# An antibody Fv against arsenate reductase

The target is arsenate reductase (glutaredoxin) from the Bacteroidota/Chlorobiota group: MLKIYHNPRCAKSRAGLKYLQDKGLEPEIRLYLKEEFTESELADVLMRMNKAPQEIIRTQEKIYKTNFKGKNFNRDEWIKILIEYPKLIQRPIVVSKHKAIFADPAENMEEIF

The starting antibody Fv is: VH: QVQLQQSGPGLVKPSGTLSLTCAVSGASIDSKYTYSWVRQSPGRGLEWIGGIKDARNTKYSPSLKSRVTMSVDQPKNQFSLHLTSVTAADTAVYYCARNRSVNVYWGQGTLVTVSS VL: DIQLTQSPSSLSVSVGDRVTITCRASQAIDIYLAWYQQKPGKAPKLLLYAASSLKSGVPSRFSGSGSGTDFTLTISSLQPEDFATYYCQHLDKKWFFGGGTKVEIK

The site centres on a target strand carrying Glu28, Ile29 and Arg30. Around it lie loops bearing Pro8, Arg9, Glu26, Leu31, Lys34 and Glu35, and a helix bearing Leu17 and Gln21. Antibody residues are marked heavy or light and numbered sequentially along each chain.

All structures and binding changes here are computed, and none has been checked by measurement. Each mutant is made from, and compared with, the parent sequence, meaning the best design so far.

## Heavy CDR3 and the target strand

Heavy Asn103 rests against target Glu28 and hydrogen-bonds to the backbone of Ile29. What does lysine in place of Asn103 do?

Result: The mutant underperforms badly in silico, and no reliable binding arrangement emerges. Although lysine could pair with Glu28, it probably cannot reproduce the short amide's backbone bond.

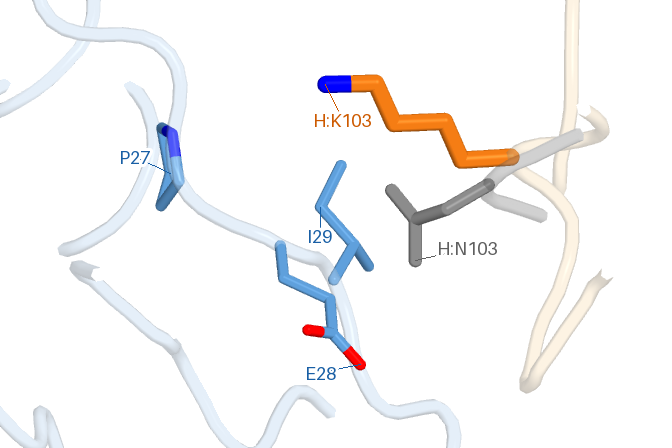
Lysine in place of heavy Asn103, overlaid on the parent pose near Pro27, Glu28 and Ile29, with the old side chain gray, the new one orange and target residues blue. The close-ups each come from a single predicted structure, whose polar contacts are dashed; the discussion ignores those that don't recur across predictions.

Heavy Ser101 hydrogen-bonds to the backbone of target Leu31, while its own backbone bonds to Glu35. How does lysine in place of Ser101 fare?

Result: Predicted affinity is far lower, and the antibody's position becomes uncertain. A long, positive side chain may be unwelcome beside target Arg30.

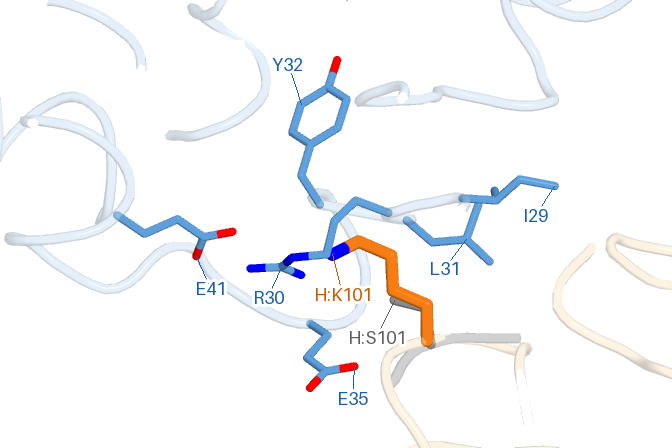
Lysine in place of heavy Ser101, overlaid on the parent pose near target Arg30, Leu31 and Glu35.

What about aspartate in place of that same heavy Ser101, together with tryptophan in place of light Tyr32, which lies against target Lys34?

Result: The pair is predicted to stabilize the complex, and this mutant becomes the parent sequence. Asp101 keeps the Leu31 backbone bond, nestles against Arg30 and Leu31, and forms a salt bridge with Arg30, despite the like charge of nearby Glu35. Trp32 still lies against Lys34. The new charge pair and larger ring may both contribute, but neither can be credited alone.

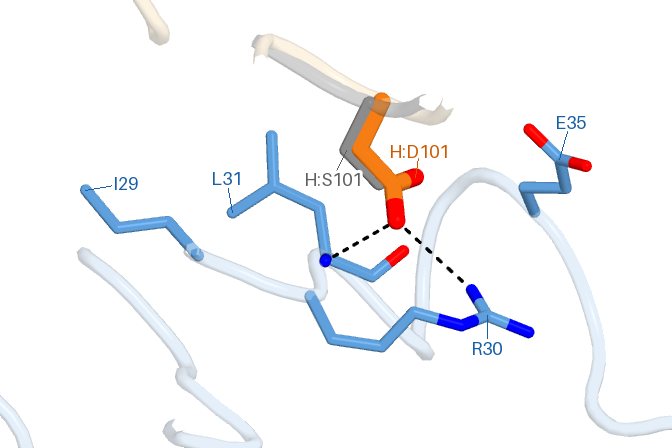
Aspartate in place of heavy Ser101, with target Ile29, Arg30, Leu31 and Glu35.

## The light-chain surface and neighbouring heavy CDR3

Light Tyr49, a framework residue, covers target Ile29 and Leu31. What follows from threonine in place of Tyr49?

Result: The mutant is expected to be a much weaker binder and cannot be placed with confidence. Threonine is probably too short to cover this hydrophobic patch as the ring does.

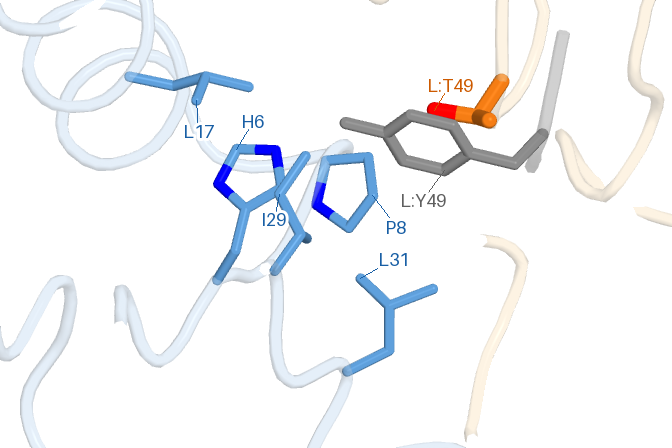
Threonine in place of light Tyr49, with target Pro8, Leu17, Ile29 and Leu31.

Light Trp32 leans on target Lys34. How does aspartate in place of Trp32 compare?

Result: It is expected to hurt. Asp32 touches Lys34 without forming a salt bridge, and light Asp92 loses its own bridge to that lysine, although heavy Val102 gains contact with Leu31. A broad ring seems to support the lysine's long side chain better than a small acid does.

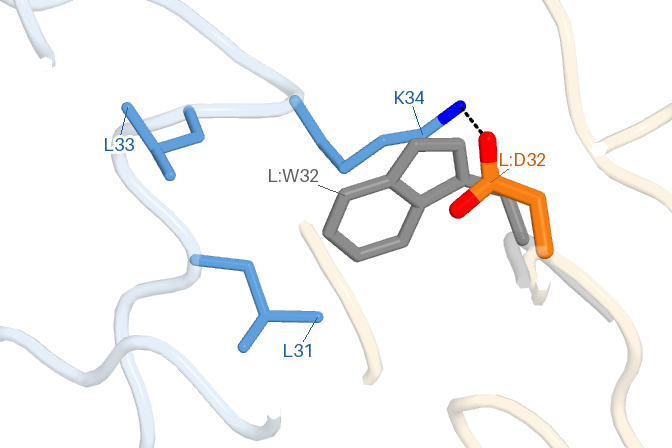
Aspartate in place of light Trp32, with target Leu31, Leu33 and Lys34.

Heavy Asp101 engages target Arg30 and Leu31, and light Trp32 meets Lys34. What happens with serine in place of Asp101 and phenylalanine in place of Trp32?

Result: These replacements are predicted to destabilize the complex severely, leaving no dependable pose. Serine cannot make the Arg30 salt bridge, and phenylalanine offers less surface than tryptophan, but their separate effects are unknown.

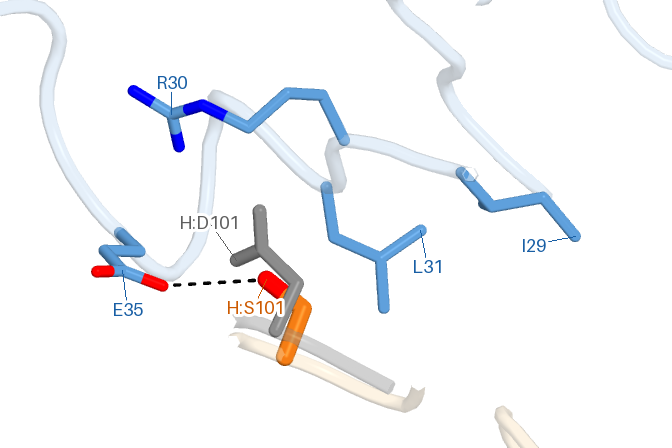
Serine in place of heavy Asp101, with target Ile29, Arg30, Leu31 and Glu35.

Heavy Asn103 still contacts target Glu28 and the Ile29 backbone. What is the effect of phenylalanine in place of Asn103?

Result: Predicted affinity falls sharply, and no convincing complex forms. The ring is bulky and cannot hydrogen-bond to the strand, so a compact polar group again appears important.

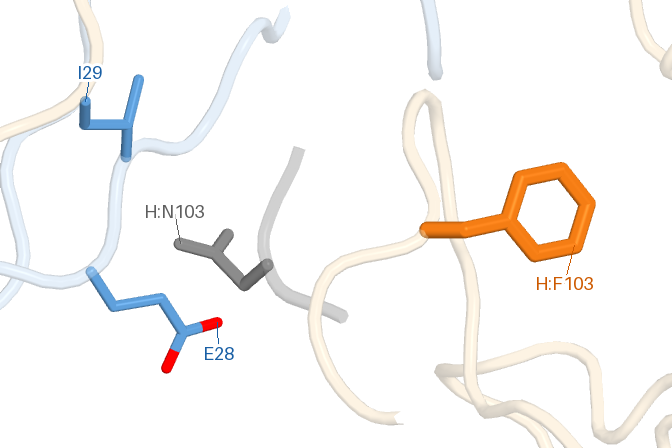
Phenylalanine in place of heavy Asn103, overlaid on the parent pose near target Glu28 and Ile29.

Light Ser53, in CDR2, only grazes target Pro8. How does arginine in place of Ser53 perform?

Result: It underperforms in silico. Arg53 reaches both Pro8 and Arg14, while light Ser56 loses its close fit against Glu26. Repulsion from the positive Arg14 probably outweighs the added contact.

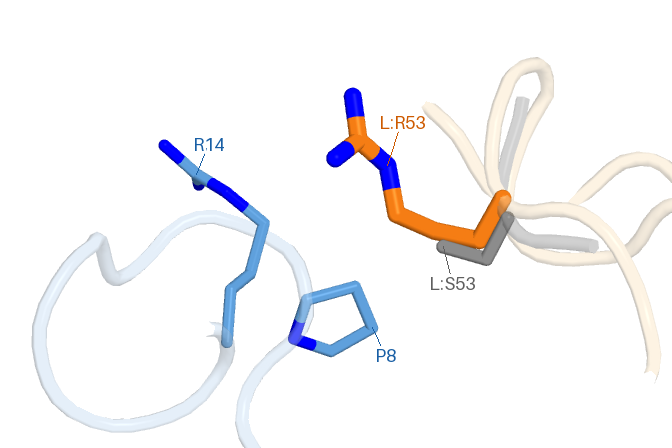
Arginine in place of light Ser53, with target Pro8 and Arg14.

## Around target Glu28 and Glu26

Heavy Lys32, in CDR1, makes only glancing contact with target Glu35. What does tyrosine in place of Lys32 bring?

Result: The mutant outperforms the parent sequence in silico and takes over that role. Tyr32 hydrogen-bonds to Glu28, and neighbouring heavy Tyr33 now bonds to and lies against the same glutamate. Heavy Arg100 is also no longer close to target Lys3. Neutral hydrogen-bond donors seem to suit an acid flanked by the positive Lys3 and Arg30.

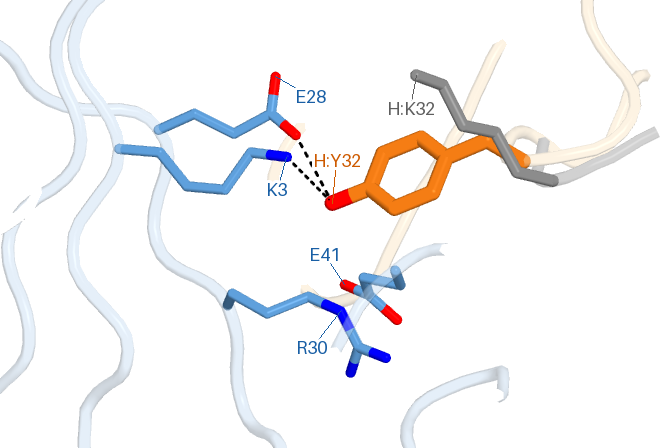
Tyrosine in place of heavy Lys32, with target Lys3, Glu28, Arg30 and Glu41.

With heavy Tyr32 bonded to target Glu28, what does arginine in place of Tyr32 do?

Result: A weaker binder is expected. Arg32 and heavy Arg100 both sit near target Lys3, heavy Tyr33 lets go of Glu28, and Arg100 loses a salt bridge with Glu35. Like the original lysine, arginine probably adds positive charge where there is already enough.

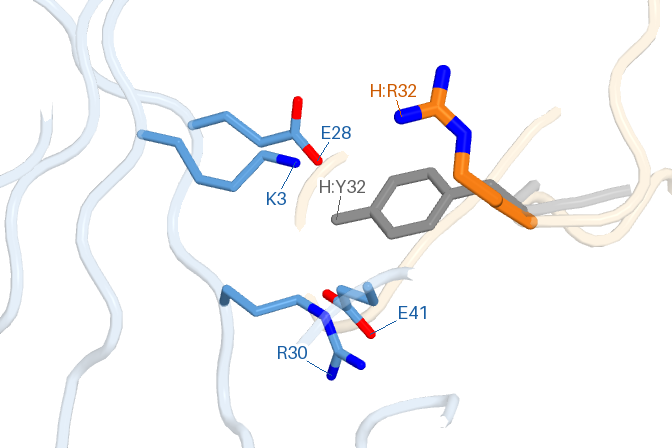
Arginine in place of heavy Tyr32, with target Lys3, Glu28, Arg30 and Glu41.

Light Ser56, in CDR2, touches and hydrogen-bonds to target Glu26. How does asparagine in place of Ser56 fare?

Result: Predicted affinity is higher, and the replacement joins the parent sequence. Asn56 keeps both Glu26 interactions and also reaches Gln21. The longer side chain apparently adds contact without bringing charge.

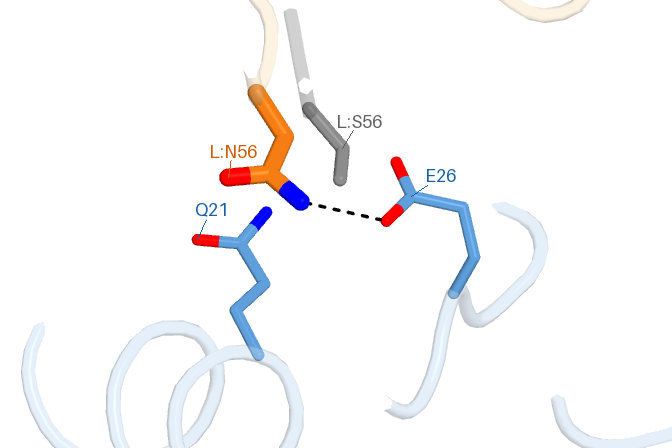
Asparagine in place of light Ser56, with target Gln21 and Glu26.

Light Asn56 now spans target Gln21 and Glu26. What follows from glutamate in place of Asn56?

Result: This replacement is predicted to destabilize the complex. Glu56 touches both residues, but its hydrogen bond goes to Gln21 instead of Glu26. A carboxylate is probably a poor partner for Glu26, which can accept a bond from serine or asparagine.

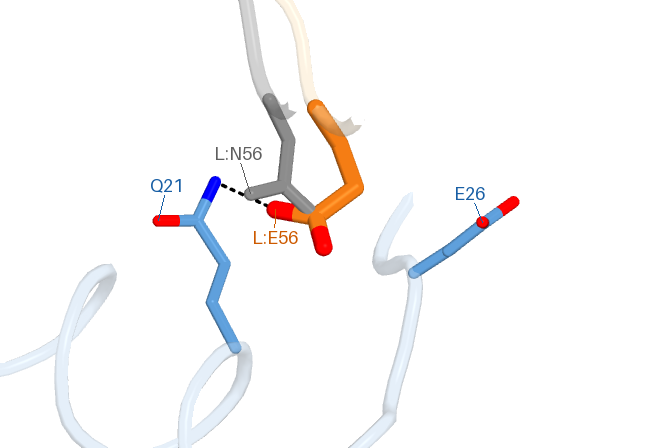
Glutamate in place of light Asn56, with target Gln21 and Glu26.

## The light loops facing Arg9 and Lys34

Light Ile31, in CDR1, sits against target Arg9. How does phenylalanine in place of Ile31 compare?

Result: Predicted affinity is about the same, so Ile31 stays. The ring also lies against Arg9, but light Asp30 loses its salt bridge to that arginine and heavy Arg100 loses packing against Glu35. The extra bulk seems to bring no net benefit.

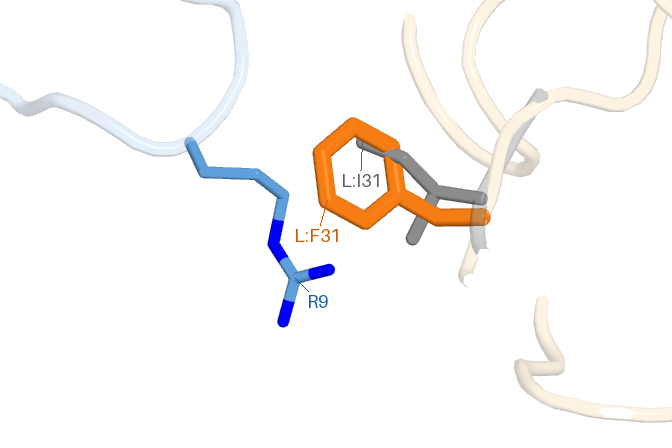
Phenylalanine in place of light Ile31, with target Arg9.

Light Asp92, in CDR3, forms a salt bridge with target Lys34. What is the effect of glutamate in place of Asp92?

Result: The mutant ties with the parent sequence in silico and is not adopted. Glu92 keeps the bridge, and light Leu91 and heavy Asp101 gain interactions with Lys34. However, Asp101 loses its Leu31 backbone bond and its packing against Arg30. The gains and losses appear to cancel.

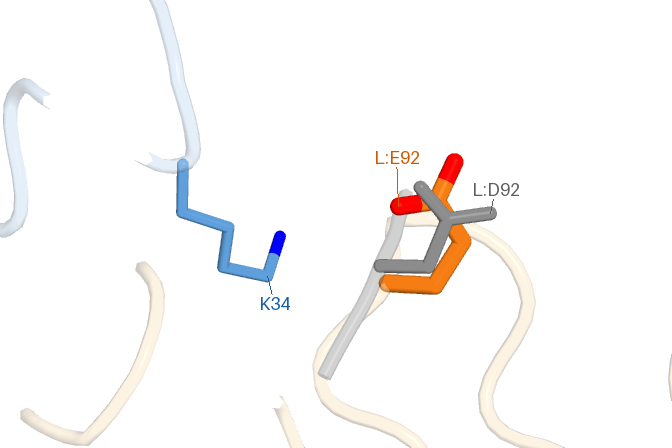
Glutamate in place of light Asp92, with target Lys34.

Light Leu91 hydrogen-bonds to target Lys34 through its own backbone. What happens with aspartate in place of Leu91?

Result: The mutant is expected to be a stronger binder and becomes the parent sequence. Asp91 retains the backbone bond and takes over the Lys34 salt bridge from light Asp92. Light Trp32 gains contact with Leu31, while light Lys93 leaves Glu35. Holding the lysine by both backbone and side chain may make position 91 the better home for an acid.

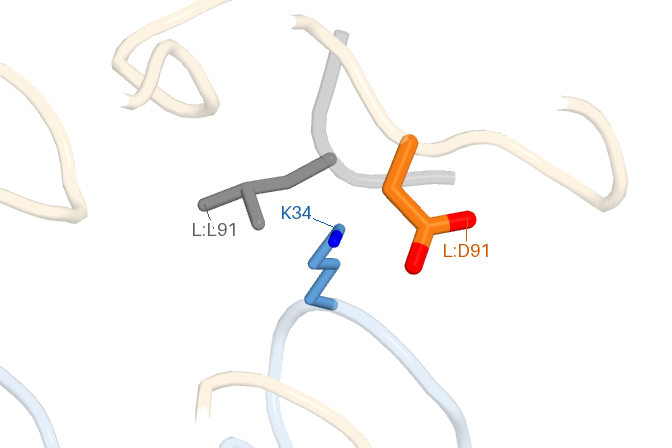
Aspartate in place of light Leu91, with target Lys34.

## Around target Ile29 and Pro8

Heavy Asn103 now hydrogen-bonds to target Glu28 as well as to the Ile29 backbone. How does isoleucine in place of Asn103 perform?

Result: Predicted affinity is much lower. The antibody adopts a different pose, in which Ile103 has no consistent contact with the target. Isoleucine is close to asparagine in size, which suggests that the amide's hydrogen bonds matter beyond simple fit.

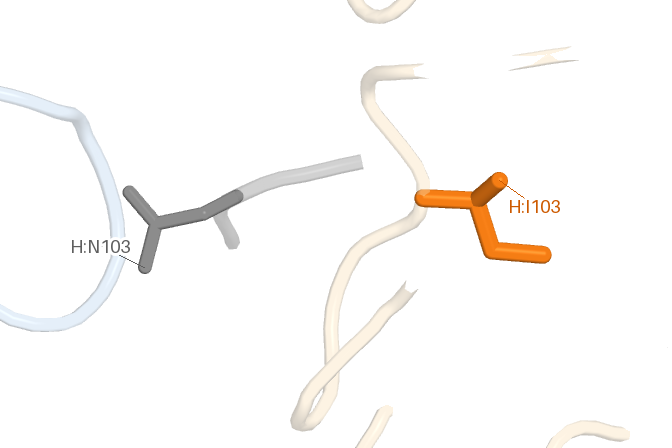
Isoleucine in place of heavy Asn103, with the parent antibody overlaid on the mutant pose and no target residue near enough to draw.

Light Ile31 rests on target Arg9, and light Tyr49 now just brushes His6, Pro8, Leu17 and Ile29. What comes of glycine in place of Ile31 together with arginine in place of Tyr49?

Result: The pair is expected to hurt greatly, and no trustworthy pose is found. Glycine removes the side chain that meets Arg9, and arginine brings charge to a largely hydrophobic patch. Either or both could be responsible.

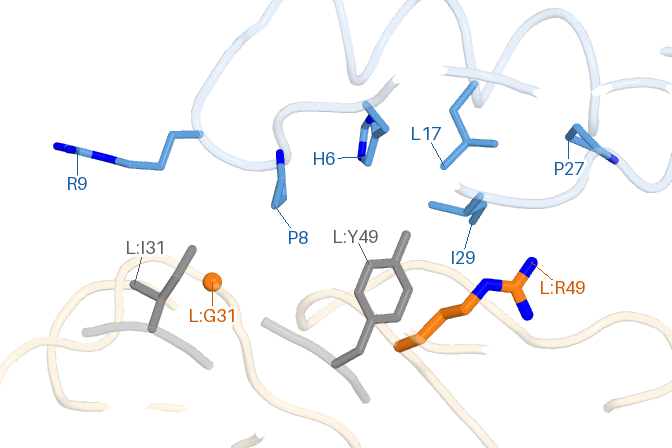
Arginine in place of light Tyr49 and glycine in place of light Ile31, with target His6, Pro8, Arg9, Leu17 and Ile29.

## What this target wants from a binder

The best design overall carries heavy Tyr32 and Asp101 with light Trp32, Asn56 and Asp91. It far outperforms the starting antibody in silico, and its interface is modelled with confidence.

Its sequence is: VH: QVQLQQSGPGLVKPSGTLSLTCAVSGASIDSYYTYSWVRQSPGRGLEWIGGIKDARNTKYSPSLKSRVTMSVDQPKNQFSLHLTSVTAADTAVYYCARNRDVNVYWGQGTLVTVSS VL: DIQLTQSPSSLSVSVGDRVTITCRASQAIDIWLAWYQQKPGKAPKLLLYAASSLKNGVPSRFSGSGSGTDFTLTISSLQPEDFATYYCQHDDKKWFFGGGTKVEIK

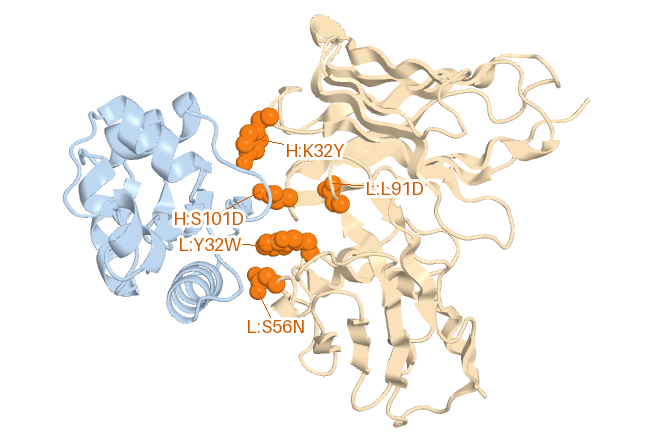
The whole final complex, with the target pale blue, the antibody pale orange and side chains that differ from the start as orange spheres.

The predictions favor a heavy CDR3 that follows the target strand closely. Asn103 supplies a compact amide for Glu28 and the Ile29 backbone, Val102 covers Ile29, and Asp101 bonds to Arg30 and the Leu31 backbone. Arg100 pairs with Glu35. In heavy CDR1 they favor neutral tyrosine at position 32, although it is Tyr33 that holds Glu28 in the final model.

On the light chain, they favor a large ring at position 32 against target Leu31, Leu33 and Lys34, and an acid at 91 for Lys34. A neutral amide at 56 suits Gln21 and Glu26. Asp30 and a hydrophobic side chain at 31 meet Arg9, Ala50 meets Pro8, and Tyr49 is worth keeping despite its faint contacts.

The predictions argue against lysine or hydrophobic side chains at heavy 103 and against shrinking light Tyr49. They also disfavor acids at light 32 and 56, and positive charge at heavy 32, heavy 101 or light 53, near the target's own Lys3, Arg30 and Arg14.